Side-chain replacements in a nanobody directed at an HTH LuxR-type protein

The starting design was a nanobody (VHH) of 121 residues, modelled against a helix and neighbouring loops of an HTH LuxR-type domain-containing protein from Alphaproteobacteria. All structures were computed, and whether a replacement strengthened, weakened or preserved binding was likewise decided by calculation rather than measurement.

Target sequence: MSSTHRLTVACLDALGGAGFAPALEALAEATGARQLMVFEIGATGARCLMSRNYAAPGMAEILAAEYLNGWFRRDPLLPALRRLAPGRRRVLRVRPDTAGMAADYRRIFFDAPGLAGKTAVLCAGTGRRLIVNLYEAEDGAIDADLADLLALLVARHFEAAPVDRYAALSGLSARERDVCLGILAGQTADAIAHDMGLSAATVTTYRKRAYLKLGLTSRSALFALCRAGD

Starting nanobody sequence: QVQLVESGGGLVQPGGSLRLSCAASGFTFSDYIMYWVRQPPGKGLEWVSGITSDGNKQIYADSVEGRFTIIRDNDKKMVYLQMTSLKTEDTAVYYCAKRFYKPSQDPSGYEGQGTQVTVSS

Predicted structure:
Amino acid sequence: MSSTHRLTVACLDALGGAGFAPALEALAEATGARQLMVFEIGATGARCLMSRNYAAPGMAEILAAEYLNGWFRRDPLLPALRRLAPGRRRVLRVRPDTAGMAADYRRIFFDAPGLAGKTAVLCAGTGRRLIVNLYEAEDGAIDADLADLLALLVARHFEAAPVDRYAALSGLSARERDVCLGILAGQTADAIAHDMGLSAATVTTYRKRAYLKLGLTSRSALFALCRAGD
Amino acid sequence: QVQLVESGGGLVQPGGSLRLSCAASGFTFSDYIMYWVRQPPGKGLEWVSGITSDGNKQIYADSVEGRFTIIRDNDKKMVYLQMTSLKTEDTAVYYCAKRFYKPSQDPSGYEGQGTQVTVSS
């Protein structure tokens, strides 16, 4: 109770900013989720806005990359997501034997990672459609009301952060993006690390991975890429 | 019928290099995300690296990033782990896998024997 309350407040305090990703990831872990995935589904493509696996930190990124490499078109939740009325959210519980899930999709995204199922929240916001996924390692169901709250925080965060201003960062993990946001705000690696609850060495690792993904060699190139709409 | 055969382990000094190989058979290799996992002495399995089915994206544990490289060859049904700048904490039995196991689970019934890497002065 009090830790969930504190984590919700931390997410609210950090909406639209650099501290949101670690706060939201902590809240998702408190739901009992093994893995968090937030996808934005467009007309022809998809993007991963957040990913985290609590047993194997790198696993979520590899699964997200596989999903974005065409598998998102086989997601059994797409019809429900596309039909959802604007402004609405819908909580769904998905198990690997759910009707409409192809055997190869189940193998890749549930069986191989050792995930027993998920609680998904479909979000139809202002022009954006999100799937917020909280994966389960075992038979225990994630609290639907807590999942809905978590998805609301995610939706508000990405509405508060101008997507076009940071569109160039959309290919990054949530932690990589937060590090870049800190750099763009003029923070030192130590200050970013403090705000994110990480070591400075870990922040440097995320910066290097972000720069590699973005094709950058310098901090000034990051500012040029992400020129704010002034 | 599924077989994953690891090789290339050995004894090496700190700072040294090794290349691990994994030969796959008995399944449609190009359909699977492939992983390297390791089991340090007296510990459970820990994830090391993964590579997408098409080989275009690779992910590494923080402890090995910058030092290890995962590579796959779908035509030869091979996955490799190129290890450099080895440290004593890299000492472990290394397994290739087509799925991840929890640290509290043994890789029984699916994987090969693993290959021992020992980093010691």

Residues are numbered sequentially along each chain, not by an antibody scheme. The nanobody lay along the target segment from A56 to N69. Binder W47 rested against target A56 and G58, while binder I59, T52 and I33 gathered around target I62 and between them reached G58, E61, A65 and E66. Binder S53 and D54 formed hydrogen bonds to target E66 and N69, respectively. Binder F100 covered target A56 and M59 and made a backbone hydrogen bond to A112. Further out, binder Y32 leaned on target R107, and binder D62 and E65 formed salt bridges with target R209. Each mutant was made from the best design so far and compared with it.

With I33T in place, predicted binding fell sharply. Binder I33 had lain against I62 and E66 of the target helix, whereas the threonine mutant could not be placed reliably on the target. Threonine keeps the branched shape of isoleucine but is shorter and carries a hydroxyl, so it probably offered too little nonpolar surface to this face of the helix. The starting design was retained.

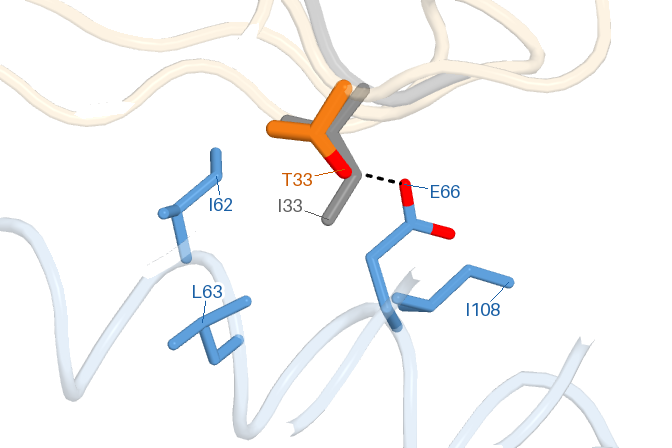
The I33T replacement, with the old side chain in gray, the new one in orange and target I62, L63, E66 and I108 in blue. In every panel, a dashed line is a polar contact in that particular model; only those that persist from model to model count as bonds in the text.

Introducing T52G gave a steep decline in modelled binding. The binder's threonine had touched target I62 and A65, and without it no dependable complex was obtained. Glycine removes the side chain and frees the backbone, which may both have left a gap and loosened the loop presenting binder S53 and D54 for hydrogen bonding. T52 was kept.

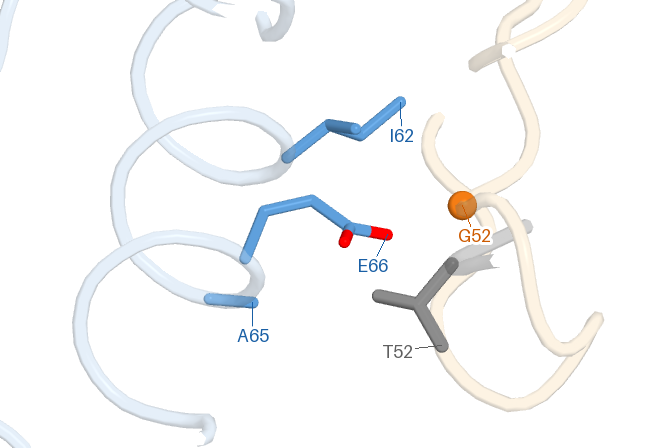
The T52G replacement beside target I62, A65 and E66.

The next mutant, Y32L, showed essentially no predicted change from the best design so far. The tyrosine had rested on target R107, but leucine found no lasting partner, and elsewhere the salt bridge from binder D62 to target R209 disappeared. Both contacts therefore seemed dispensable in this setting. As it brought no gain, the replacement was not carried forward.

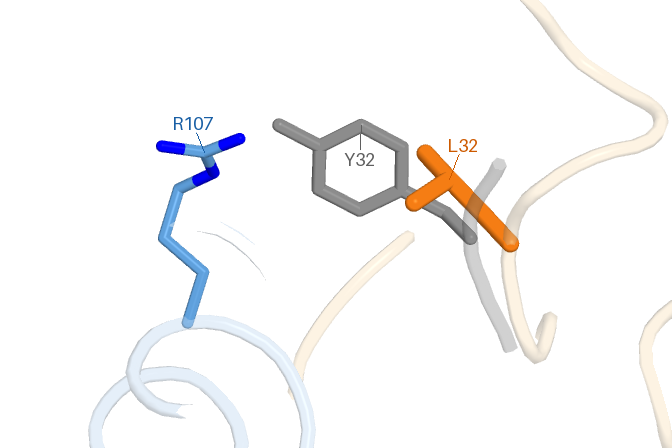
The Y32L replacement next to target R107.

In terms of binding the target, Y32L/I51Y was predicted to be far inferior to the best design so far. Binder Y32 had contacted target R107 and binder I51 had only grazed target I62, but the double mutant had no well-defined position. Since Y32L alone had been tolerated, I51Y was the likelier cause. This position usually faces into the nanobody fold, where a bulky tyrosine could have displaced the adjoining binding loop. Neither replacement was kept.

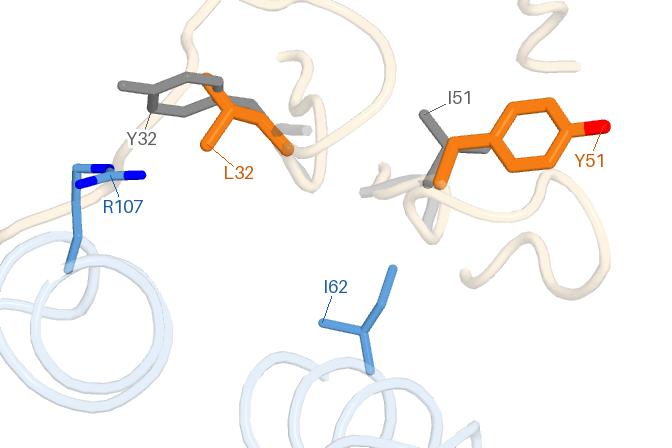
The Y32L/I51Y replacements with target I62 and R107.

With Y32R/Y35D in place, computed binding dropped heavily. Binder Y32 had met target R107, and binder Y35 had brushed target I62 and L63; the mutant yielded no trustworthy arrangement. An arginine near R107 might have been repelled, and an aspartate beside nonpolar residues would be costly to shield from water. The two effects could not be separated, and the starting design stood.

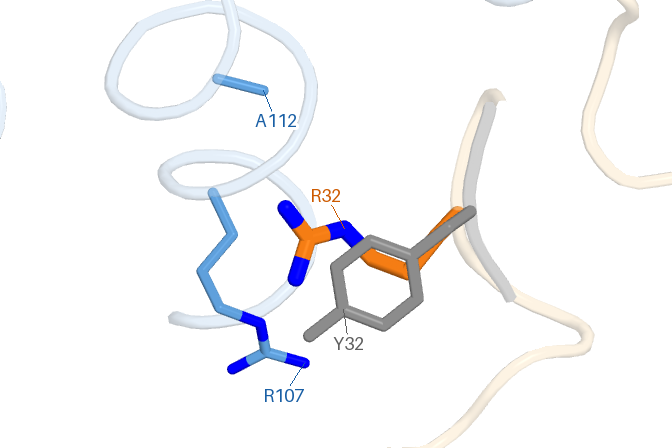
The Y32R replacement of the double mutant, with target R107 and A112.

Introducing Y32W brought an improvement in predicted binding. Tryptophan lay against target R107 as tyrosine had, and its broader ring may have made a better surface for the flat, positively charged end of the arginine. The interface also shifted elsewhere, as binder P103 reached target A55 and binder I33 drew away from target I62, so the gain need not have been purely local. This mutant became the best design so far.

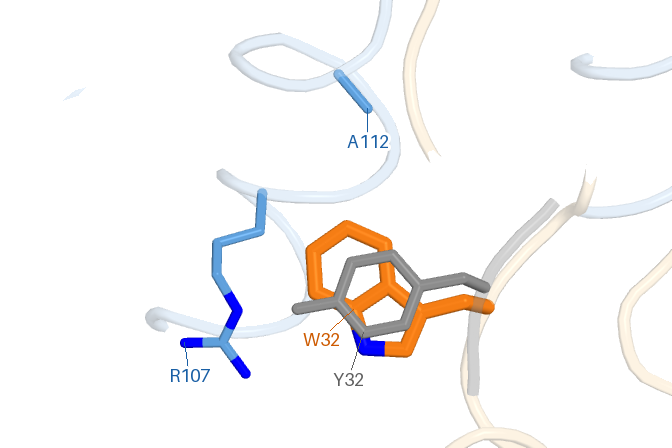
The Y32W replacement near target R107 and A112.

Y35F, made on the W32 design, registered as a large computed regression. The tyrosine had only skimmed target M59, I62 and L63, whereas phenylalanine settled against M59. Binder I33 regained target I62 and binder R99 met target D111, while binder T52 lost target A65. These contacts did not readily explain so large a penalty for removing a hydroxyl. The mutant was set aside.

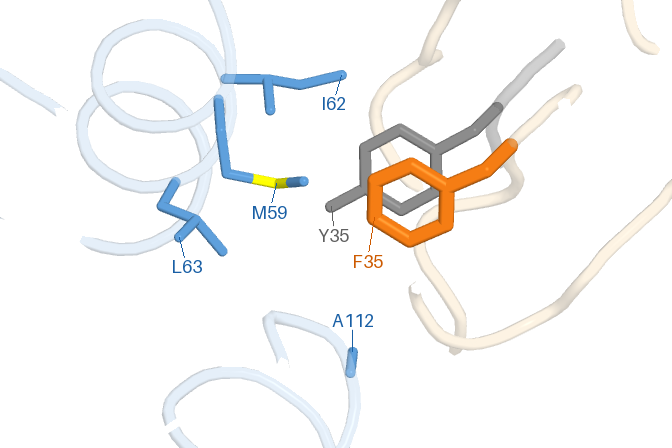
The Y35F replacement among target M59, I62, L63 and A112.

As a binder of the target, the F100N mutant was expected to be much poorer than the best design so far. Asparagine preserved the backbone hydrogen bond to target A112 and still touched M59, but it no longer reached A56, and binder P103 parted from target A55. A backbone bond can survive a change of side chain, so the loss suggested that the large nonpolar ring itself mattered beside the target's alanine and methionine. F100 stayed.

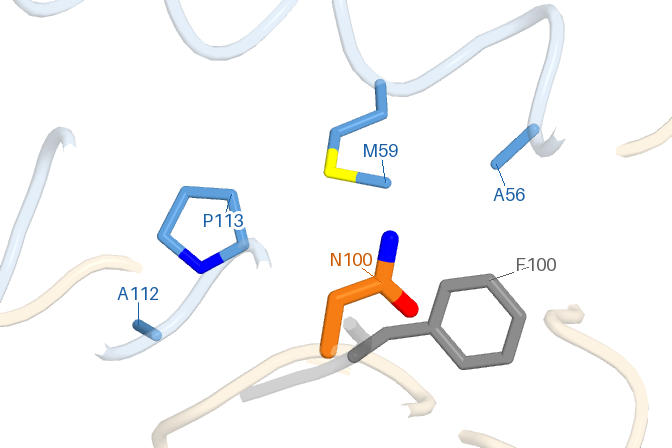
The F100N replacement with target A56, M59, A112 and P113.

With Y35R in place, modelled binding fell a long way. The light contacts of the tyrosine with target M59, I62 and L63 gave way to a complex too uncertain to interpret. A long, charged side chain was presumably hard to accommodate against these nonpolar residues, none of which could offset its charge. The W32 design remained the best so far.

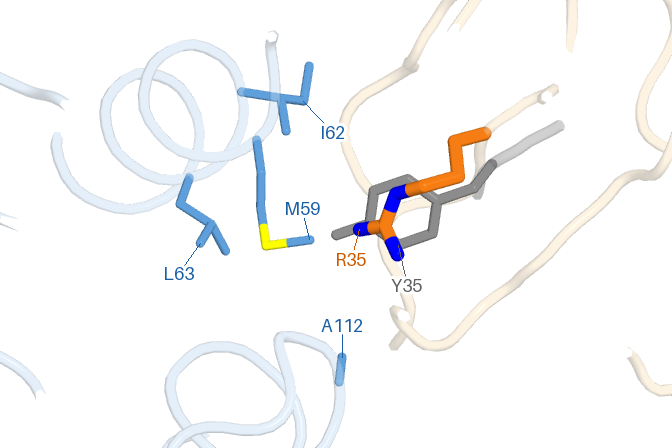
The Y35R replacement beside target M59, I62, L63 and A112.

Introducing I33Y led to a severe decline in predicted binding, and it was not kept. In the W32 design, binder I33 sat against target L63 and E66, but with tyrosine there the nanobody found no convincing placement. Together with the threonine result, this suggested a closely fitted site that suited a medium-sized aliphatic side chain and accepted neither a smaller polar one nor a large ring.

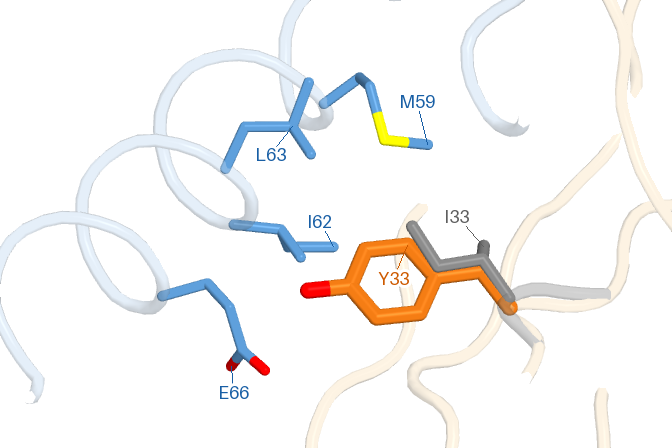
The I33Y replacement with target M59, I62, L63 and E66, the previous binder superimposed on the new pose.

The I59R mutant came out as a computed improvement on the best design so far. Arginine maintained the contacts of isoleucine with target G58, E61 and I62 and added a salt bridge to E61. Its aliphatic stem apparently stood in for the old side chain while its charged tip paired with the glutamate. Elsewhere, binder I33 recovered target I62 and binder W47 gained target M59, although binder P103 left target A55. The design carrying W32 and R59 was taken forward.

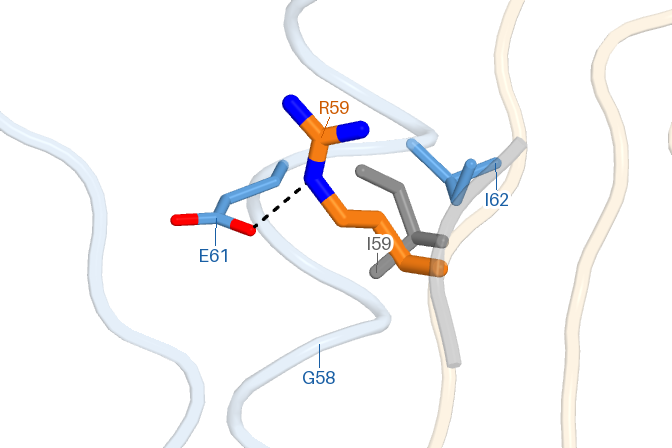
The I59R replacement alongside target G58, E61 and I62.

In terms of predicted binding, Y101F left the nanobody about on par with the best design so far. Binder Y101 had rested on target G114, and phenylalanine made only glancing contact with A112 and G114. Neither the hydroxyl nor the closer approach to this target loop appeared to contribute much, and the tyrosine was retained.

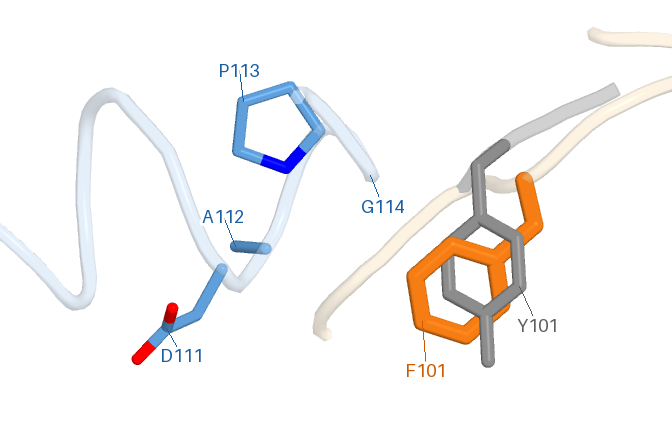
The Y101F replacement by target D111, A112, P113 and G114.

With Y35V/R59Y in place, computed binding fell steeply. Binder Y35 had by now come to lie against target M59, and binder R59 had spanned target G58, E61 and I62, but the mutant could not be positioned with any certainty. Valine may have been too short to reach M59, and tyrosine could not have reproduced the salt bridge to E61. Either or both could have been responsible, and neither was adopted.

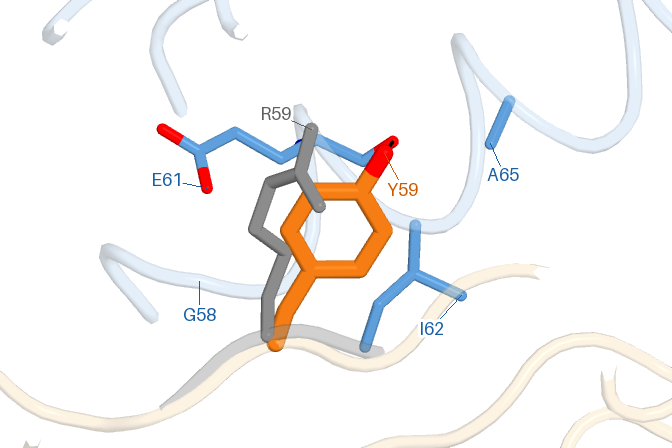
The R59Y replacement of the double mutant, with target G58, E61, I62 and A65 and the previous binder overlaid on the new pose.

Introducing W32Y/Y35F produced an improvement in modelled binding, and both replacements were kept. The restored Y32 lay on target R107 as tryptophan had, and F35 took over the contact with target M59. Binder D31 gained a backbone hydrogen bond to target R107, while binder Y101 lost target G114. The earlier mutants would not have suggested this result, because tryptophan had outranked tyrosine at position 32 and Y35F had fared very badly alongside W32 and I59. The effect of one or both replacements thus seemed to depend on the surrounding sequence. Phenylalanine plausibly suited the nonpolar methionine, but whether it needed Y32, R59 or both was not resolved.

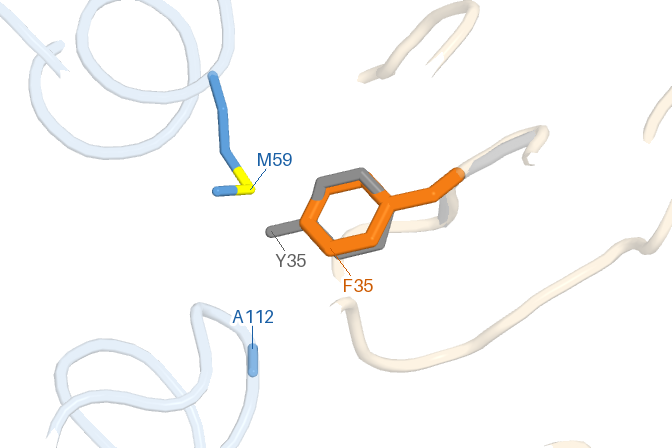
The Y35F replacement of the double mutant, with target M59 and A112 and the previous binder superimposed on the new pose.

This last mutant was the best of the series. It differed from the start only by Y35F/I59R, ranked far above it in predicted binding, and had an interface that was modelled with confidence.

Final nanobody sequence: QVQLVESGGGLVQPGGSLRLSCAASGFTFSDYIMFWVRQPPGKGLEWVSGITSDGNKQRYADSVEGRFTIIRDNDKKMVYLQMTSLKTEDTAVYYCAKRFYKPSQDPSGYEGQGTQVTVSS

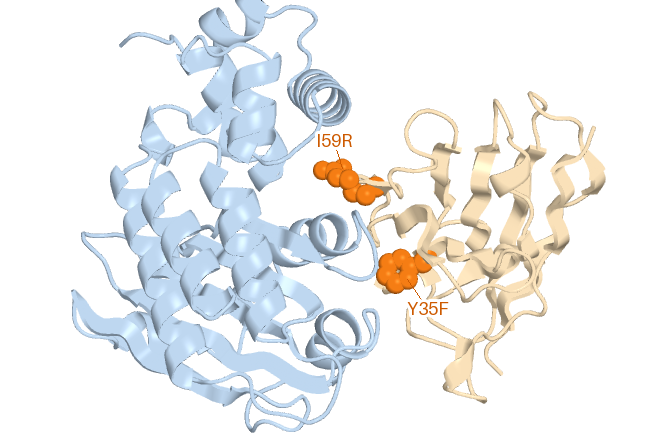
The whole final complex, with the target in pale blue, the binder in pale orange and the side chains that differ from the start as orange spheres.

Overall, the predictions favored a binder that covered the nonpolar surface around target M59 and I62 and met the polar residues along its border. On the binder, this meant a medium-sized aliphatic residue at 33, threonine rather than glycine at 52, a large nonpolar ring at 100, and an arginine at 59 that could lie along the helix and pair with target E61. The best design also retained W47 against target A56, G58 and M59, hydrogen bonds from S53 and D54 to target E66 and N69, and a salt bridge from D62 to target R209, although these binder positions were never varied. Binder position 35 did best with an aromatic ring, phenylalanine being favored only in the company of Y32 and R59. Positions 32 and 101 were more forgiving, though the leading designs all placed an aromatic residue at 32 against target R107.

The predictions disfavored charge at binder position 35, a small polar or bulky aromatic residue at 33, loss of the side chain at 52 or of the ring at 100, and probably added bulk at 51. They also favored judging positions 32, 35 and 59 together, since a replacement that was heavily penalized in one background belonged to the best design in another.